Scientist: Our target is a Microbacterium protein containing a cation efflux cytoplasmic domain, and the site spans a helix, neighboring strands and a loop.

The target sequence, possibly just one domain, is: MSGSASKHDLDLIMDAVLGCSDVEKLISLKTFQIADDELLVAVKIALPAEKTVRDVADVIGEIDGQIRKTVPAARAIYIQPDIYRPSLDPEPSTDVFVLKSED

The starting nanobody is: EVQLVESGGGVVQPGGSLRLSCAASGFSISSTQMYWYRQAAGIERELIASIGPSGYTKYVDSVKGRFTISRDNSENTMYLQMNSLRAEDTGLYYCAASFVSIDSDDGSKDYWGQGTLVTVSS

Predicted complex (target, then binder):
């Protein structure tokens, strides 16, 4: 199945997303060629937990606009907000400087 | 194998400077999202700075103007120059690399260093 965006377009999309205010992390990026000149773009992003619904809506609008600006073929854009939850282990130690309690 | 090794932490007086290093192996840092996180005792790890594949940098407000993230692609090493250090900057500093999940249902693949301790005290 080879219907996703080119590496060039993927790089442009990633730059557009990461350049927007309040985006802490790009988690995933999916693309699908809907038609010859029409690309579906689905991104999952991490935002700060304290953002309001209004803030999230504003950030989503900013990202949507930047993607369309840099990749004109991106006509169906879906943006899923989330909160980043970094976990390398089930319970990484936060005790005073005990960082390798499990391996 | 992907590995990240931090160094450069230590004890420094308020107002002082430190330069942290993150040596990467097993991948090229120029093609990934790279991050600095810090963790103070008793709180969750927080993102403080990032540098993207194109070189775009971002900082949280509390470090903006004082910290500078950079990289040296020829040495495959990311840096954090920390100036005007304050007591609240004390903590364990981690570098991280994130490989975005492309066209799959998996989340990003994140790799973490072991951390380097920064203590700001007189």
């Amino acid at each position: 199945m080879s219907g996703s965006a080119s590496k060039h377009d993927l790089d442009l999309i990633m730059d557009a997303v990461l350049g927007c205010s309040d985006v802490e992390k790009l988690i995933s990026l999916k693309t699908f060629q809907i038609a010859d000149d029409e690309l579906l773009v689905a991104v999952k992003i991490a935002l700060p937990a304290e953002k309001t619904v209004r803030d999230v809506a504003d950030v989503i609008g900013e990202i949507d606009g930047q993607i369309r600006k840099t990749v004109p073929a991106a006509r169906a854009i879906y943006i899923q907000p989330d909160i980043y939850r970094p976990s390398l282990d089930p319970e990484p130690s936060t005790d005073v400087f005990v960082l390798k309690s499990e391996d | 194998e992907v590995q990240l090794v931090e160094s450069g932490g230590g004890v420094v007086q308020p107002g002082g400077s430190l330069r942290l290093s993150c040596a990467a192996s097993g991948f090229s840092i120029s093609s990934t999202q790279m991050y600095w996180y810090r963790q103070a005792a008793g709180i969750e790890r927080e993102l403080i700075a990032s540098i993207g594949p194109s070189g775009y940098t971002k900082y949280v407000d509390s470090v903006k103007g004082r910290f500078t993230i950079s990289r040296d692609n020829s040495e495959n090493t990311m840096y954090l120059q920390m100036n005007s250090l304050r007591a609240e900057d004390t903590g364990l500093y981690y570098c991280a690399a994130s490989f975005v999940s492309i066209d799959s249902d998996d989340g990003s693949k994140d790799y973490w260093g072991q951390g380097t301790l920064v203590t700001v005290s007189s």

How do they meet?

Colleague: All structures and binding outcomes here are computed, not measured. Numbering is sequential along each chain, with no antibody scheme. The binder's CDR3 loop pairs backbone to backbone with target Ile27 and Leu29, CDR2 meets the helix, and framework aromatics touch the loop.

Scientist: Should a mutant with S54D, V100G, S101P and S108G bind worse than the start?

Colleague: Yes, it is predicted to bind worse, with no reliable placement. Binder Val100 packed against target Met14, Leu26 and Ser28, while Ser101 and Ser108 paired with the target's strand. Glycines probably cost packing and rigidity, proline lacks a backbone NH, and binder Asp54 may repel target Asp15, formerly a hydrogen-bond partner. The start remains our working design.

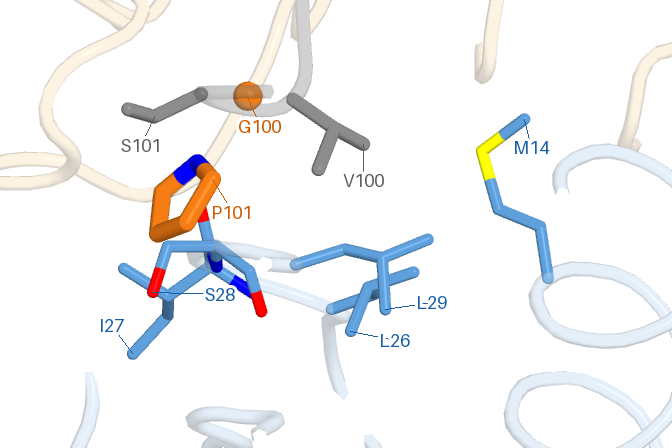
S101P and V100G on the earlier pose near target Met14 and Leu26 to Leu29, with old side chains gray, new ones orange and target residues blue. Throughout, dashed lines are the polar contacts of just the one model drawn; the text goes by what most predictions agree on, which may be fewer bonds.

Scientist: Does the mutant with S98I and I102P retain less affinity?

Colleague: Yes, less is predicted, and its pose is uncertain. Binder Ser98 only grazed target Lys25 and Leu26, while Ile102 rested on target Leu29. Proline may distort the paired stretch of CDR3, though neither substitution is isolated.

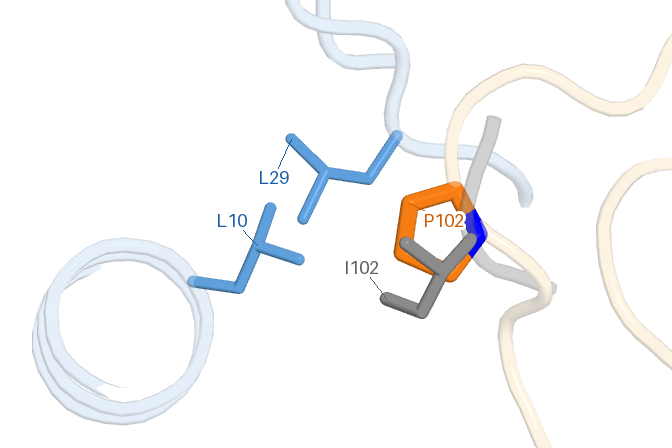
I102P beside target Leu10 and Leu29.

Scientist: What does V100Y do to affinity?

Colleague: It raises predicted affinity greatly and enters the working design. Valine touched target Met14, Leu26 and Ser28; tyrosine keeps the first two and reaches Leu29. Its ring probably fills the hydrophobic space between helix and strand better. The pose shifts, and binder Tyr35 gains a hydrogen bond to the backbone of target Glu24, while binder Ser54 and Tyr56 lose theirs to the helix.

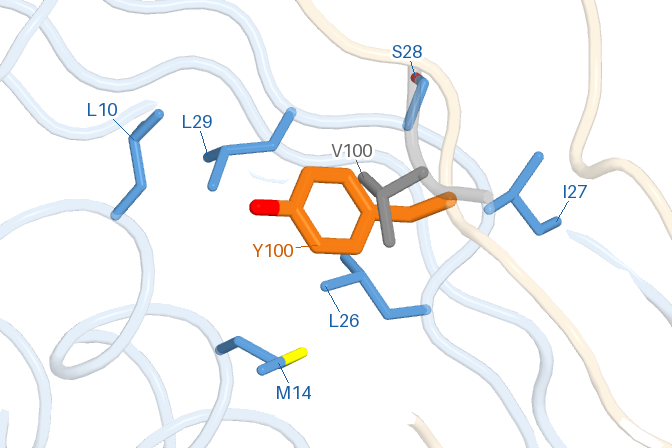
V100Y among target Leu10, Met14 and Leu26 to Leu29.

Scientist: Should S101G, I102T, S104M and D106S together bind worse than that design?

Colleague: Yes, far worse by prediction. Binder Gly101 loses the pairing with target Ile27 and Leu29, and position 102 trades target Leu10 for Ser4. Binder Met104 has no lasting contact, Ser106 only brushes target Lys30, and binder Asp103 loses its bonds to the strand. The loop seems to peel away, perhaps because glycine loosens it.

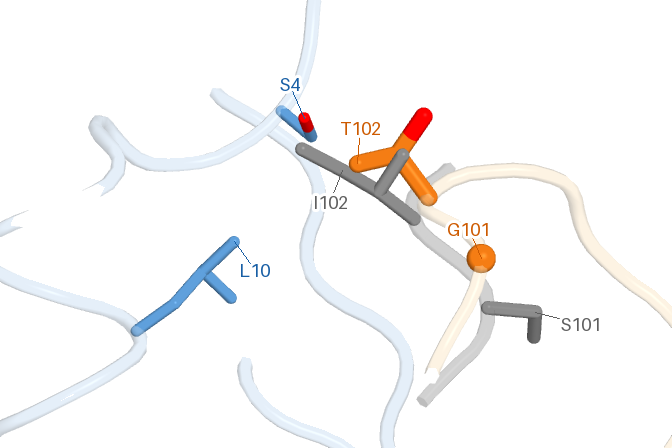
I102T and S101G near target Ser4 and Leu10, with the old binder laid onto the new pose.

Scientist: Does the D106L mutant hold less affinity?

Colleague: Yes, it is predicted to hold less. Neither side chain touches the target consistently, and binder Tyr56 and Ser108 even gain hydrogen bonds, so the contacts don't explain the decline.

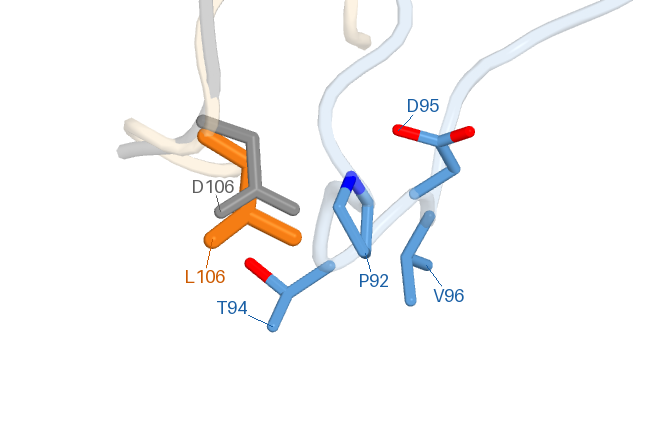
D106L with target Pro92, Thr94, Asp95 and Val96.

Scientist: How does S31G affect affinity?

Colleague: It sharply reduces predicted affinity and leaves the pose unresolved. Binder Ser31, in CDR1, only grazed target Met14, too little to account for such a drop.

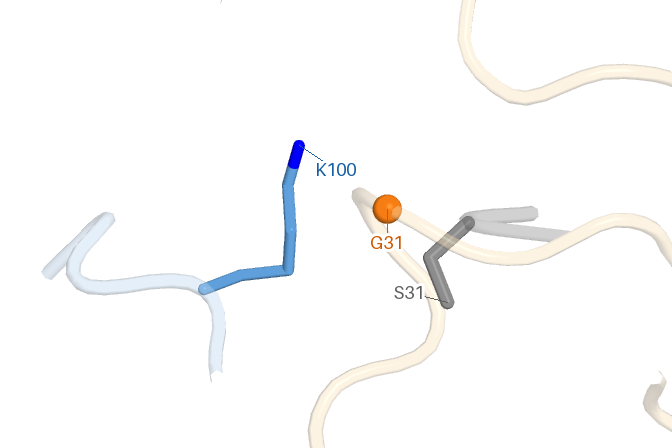
S31G with target Lys100.

Scientist: Would G26D, S31G, F99L and S101D bind worse than the working design?

Colleague: Yes, much worse in the prediction, with no dependable pose. Binder Gly26 and Phe99 had no stable contacts, whereas Ser101 paired with target Ile27 and Leu29. Aspartate may suit that hydrophobic stretch poorly, but S31G alone already gives a large drop in this design.

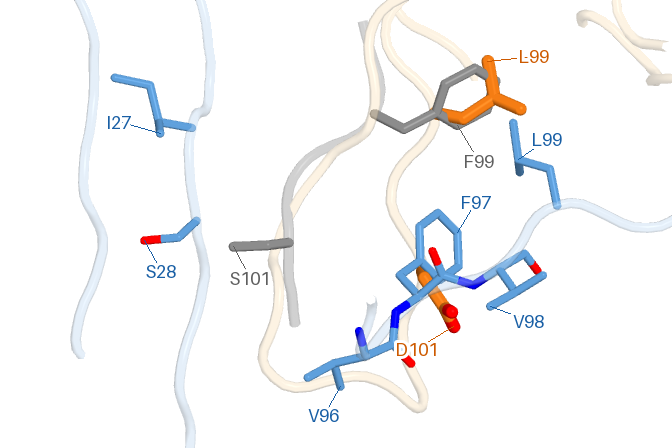
S101D and F99L on the earlier pose, near target Ile27, Ser28 and Val96 to Leu99.

Scientist: Is less affinity retained with S98G, Y100W, D103G and D106E?

Colleague: Yes, far less is predicted, and no clear pose emerges. Binder Ser98 leaned on target Lys25, and Asp103 bonded to target Ser4, Leu29 and Thr31; binder Asp106 had no regular partner. Two glycines may slacken CDR3, and tryptophan may overfill the tyrosine's space, but these effects can't be separated.

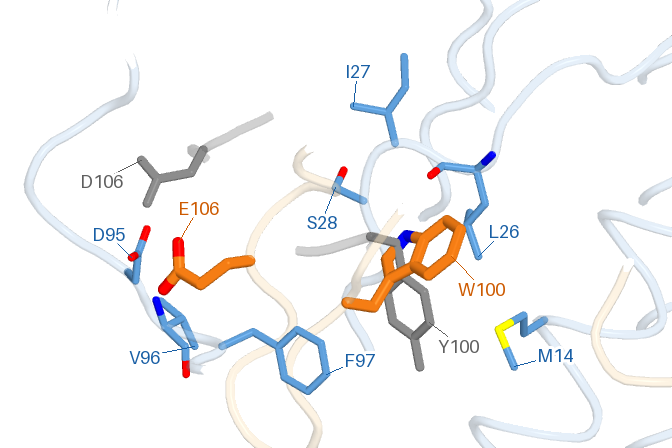
Y100W and D106E on the earlier pose, near target Met14, Leu26 to Ser28 and Asp95 to Phe97.

Scientist: What do P53Y, Y56K, K58V and S101Y do to affinity?

Colleague: They lower predicted affinity greatly, leaving the placement uncertain. Binder Lys58 donated hydrogen bonds to the backbone of target Leu18, Cys20 and Val23, at the helix's end, which valine's side chain cannot do. Binder Pro53 on target Met14, Tyr56 on target Gly19 and Ser101 on the strand change too, so the blame may be shared.

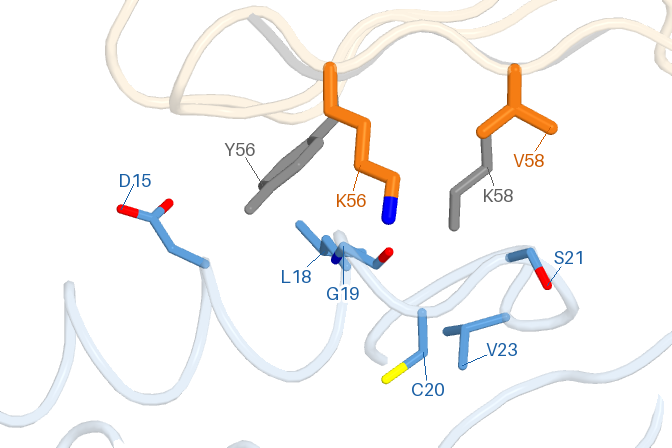
K58V and Y56K on the earlier pose, near target Asp15, Leu18 to Ser21 and Val23.

Scientist: Should the D105Q mutant bind worse?

Colleague: Yes, it is expected to. Binder Asp105 formed a salt bridge with target Lys30, whereas neutral glutamine lies against target Asp95. The pose moves, and binder Asp103 loses its bonds to target Leu29 and Thr31. The charge pair probably steadies the CDR3 tip here, and new packing elsewhere doesn't seem to compensate.

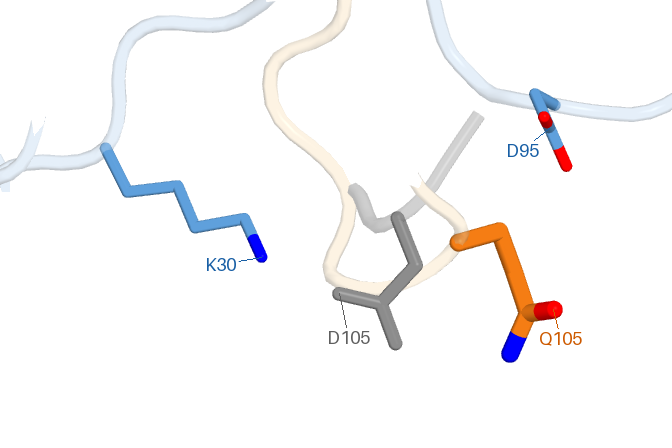
D105Q with target Lys30 and Asp95.

Scientist: Does the mutant with S54A and S101A retain less affinity?

Colleague: No, it is predicted to hold more, so both join Tyr100 in the working design. In a shifted pose, binder Ala54 rests against target Asp15, which serine only skimmed. Binder Ala101 keeps the backbone bonds to target Ile27 and Leu29 and adds packing against Ser28. Neither hydroxyl seems needed, though either substitution could supply the gain.

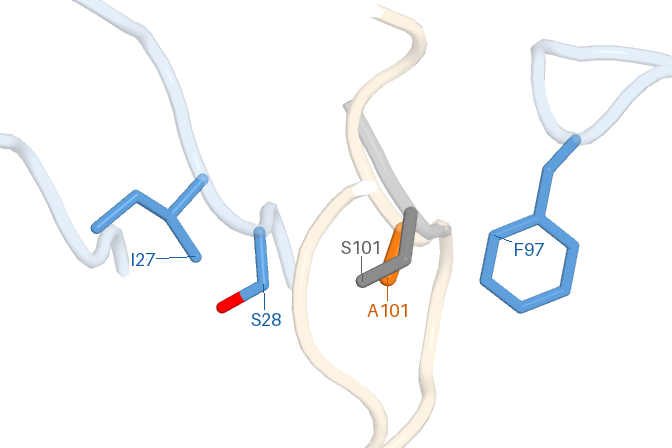
S101A beside target Ile27, Ser28 and Phe97.

Scientist: What does Y100R do to affinity?

Colleague: It cuts predicted affinity severely, with no trustworthy pose. Binder Tyr100 lay against target Met14, Leu26, Ser28 and Leu29. Arginine has the reach, but probably brings an unpaired charge into a mostly nonpolar patch.

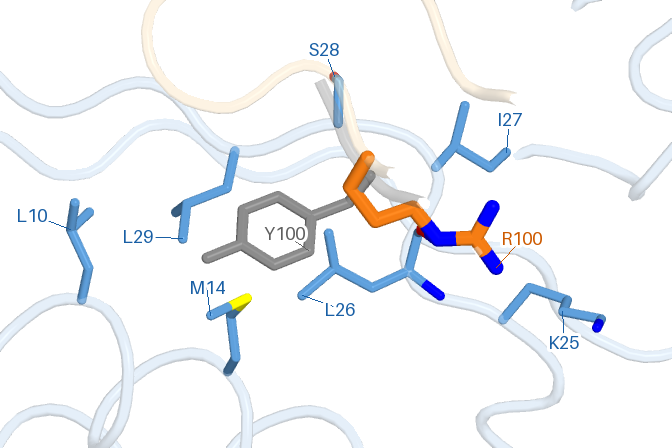
Y100R among target Leu10, Met14 and Lys25 to Leu29.

Scientist: Should K58W with F99A bind worse than the working design?

Colleague: Yes, far worse by prediction, and the pose is unsettled. Tryptophan is unlikely to reproduce the bonds from binder Lys58 to the backbone of target Leu18, Cys20 and Val23. Binder Phe99 had no persistent contact but may support CDR3, so its loss could matter too.

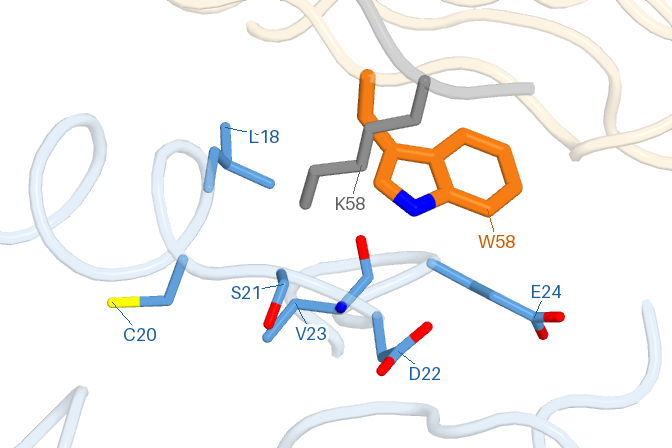
K58W beside target Leu18 and Cys20 to Glu24.

Scientist: Does combining S31G and D106L leave less affinity?

Colleague: Yes, far less is predicted. Binder Gly31 now grazes target Lys7, Asp11 and Met14, while position 106 loses a faint touch on target Ser28. The binder shifts, gaining helix contacts, but its Tyr35 and Leu47 leave target Glu24 and its Lys58 releases target Val23. That appears to be a poor exchange.

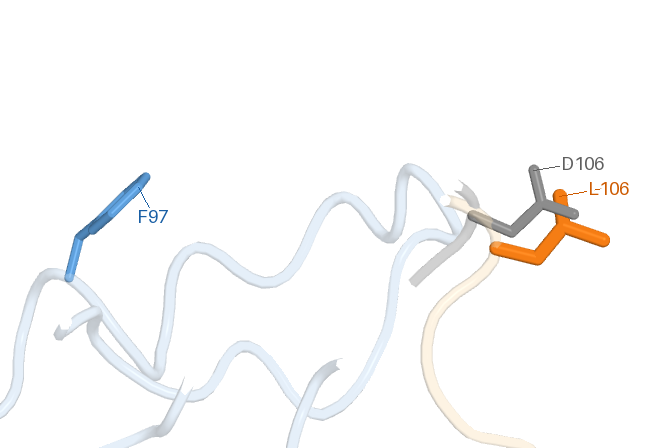
D106L with target Phe97.

Scientist: How does D103W change affinity?

Colleague: It reduces predicted affinity greatly, and the binder has no convincing placement. Its Asp103 hydrogen-bonded to target Ser4 and the backbone of Leu29 and Thr31. A bulky indole cannot accept hydrogen bonds as a carboxylate does, and may crowd the strand.

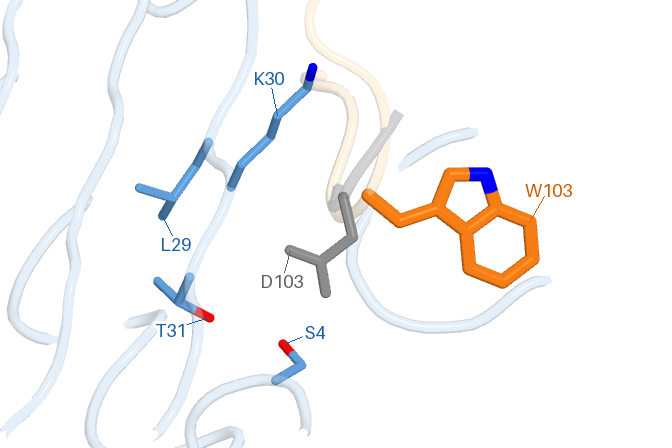
D103W on the earlier pose, near target Ser4 and Leu29 to Thr31.

Scientist: Should F99L, Y100V, A101S and D106G together bind worse?

Colleague: Yes, the modelled binding is worse. Binder Val100 loses the tyrosine's contacts with target Met14 and Leu29, and Ser101 pairs with target Leu29 but no longer Ile27. Binder Leu99 finds target Phe97, while Gly106 makes only glancing contacts. The pose slides off target Glu24. Undoing the earlier substitutions plausibly contributes, though none is isolated here.

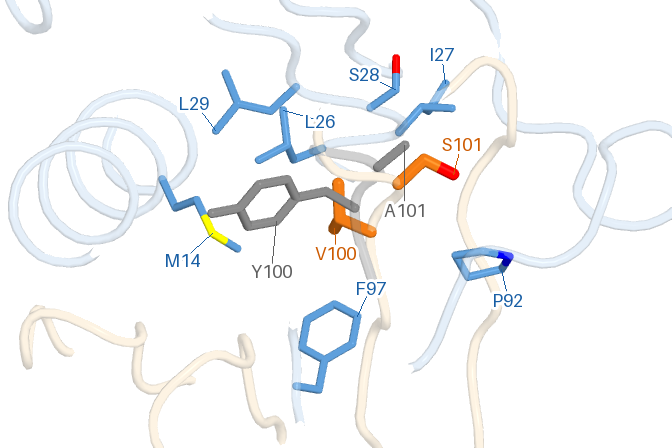
Y100V and A101S near target Met14, Leu26 to Leu29, Pro92 and Phe97.

Scientist: Does the mutant with S31G, Q33V, G55K and D106L retain less affinity?

Colleague: No, it is predicted to hold more, and becomes the working design. Binder Val33 covers target Met14 as well as the Leu18 that glutamine touched, and the backbone of binder Lys55 bonds to target Asp15. Binder Gly31 just brushes the helix, and Leu106 has no stable partner. As the pose shifts, binder Tyr35 switches its bond from target Glu24 to Leu26, and Ala101 loses target Ile27 and Ser28. Since S31G and D106L together are unfavorable, the gain probably depends on Q33V, G55K or both.

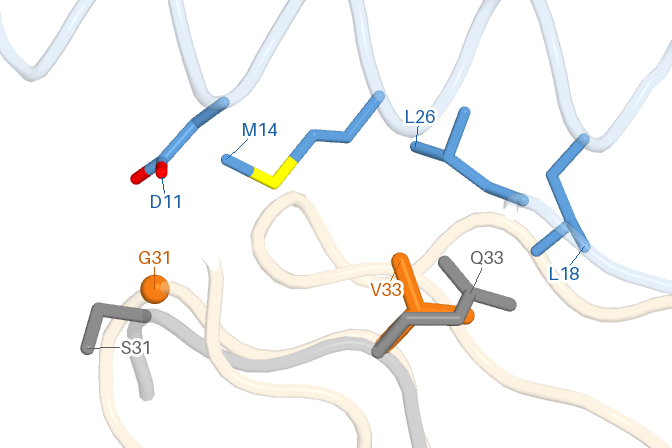
Q33V and S31G near target Asp11, Met14, Leu18 and Leu26, with the old binder laid onto the new pose.

Scientist: Which design is best overall?

Colleague: That one, carrying S31G, Q33V, S54A, G55K, V100Y, S101A and D106L. It is predicted to bind far better than the start, with a confidently modelled interface.

Its sequence is: EVQLVESGGGVVQPGGSLRLSCAASGFSISGTVMYWYRQAAGIERELIASIGPAKYTKYVDSVKGRFTISRDNSENTMYLQMNSLRAEDTGLYYCAASFYAIDSDLGSKDYWGQGTLVTVSS

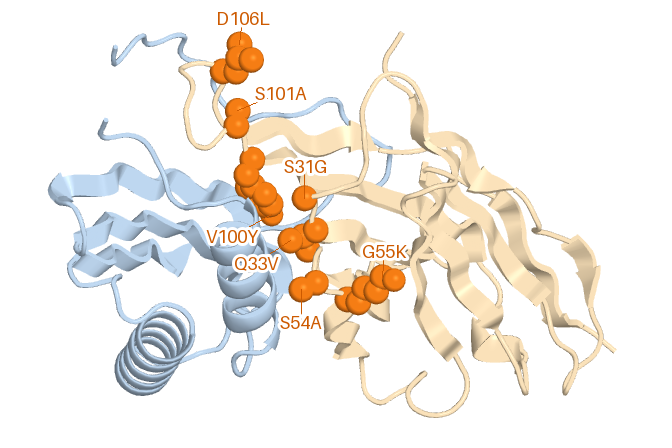
The final complex, with the target pale blue, the binder pale orange and side chains that differ from the start as orange spheres.

Scientist: What does this target want from a binder?

Colleague: The predictions favor covering the hydrophobic surface between helix and strand. The clearest case is tyrosine at binder position 100, against target Met14, Leu26 and Leu29. Aliphatic side chains at binder positions 33 and 102 extend that cover to target Leu18 and Leu10.

Around this core they favor polar anchors: binder Lys58 for the backbone carbonyls at the helix's end, Asp110 for target Lys25, Tyr35 for the backbone of target Leu26, and CDR2 backbone bonds to target Asp15. Binder Tyr37 and Trp112 rest on target Pro86. Of these anchoring side chains, only Lys58 is varied, and never alone. Alanines at binder positions 54 and 101 are favored as a pair.

The predictions disfavor arginine at binder position 100, and mutants that replace Lys58 or put glycine or proline into positions 100 to 103. D103W and D105Q also weaken predicted binding in earlier poses, although neither aspartate is a main contact in the final one. S31G and D106L are each unfavorable alone, so avoid copying them without the substitutions that accompany them.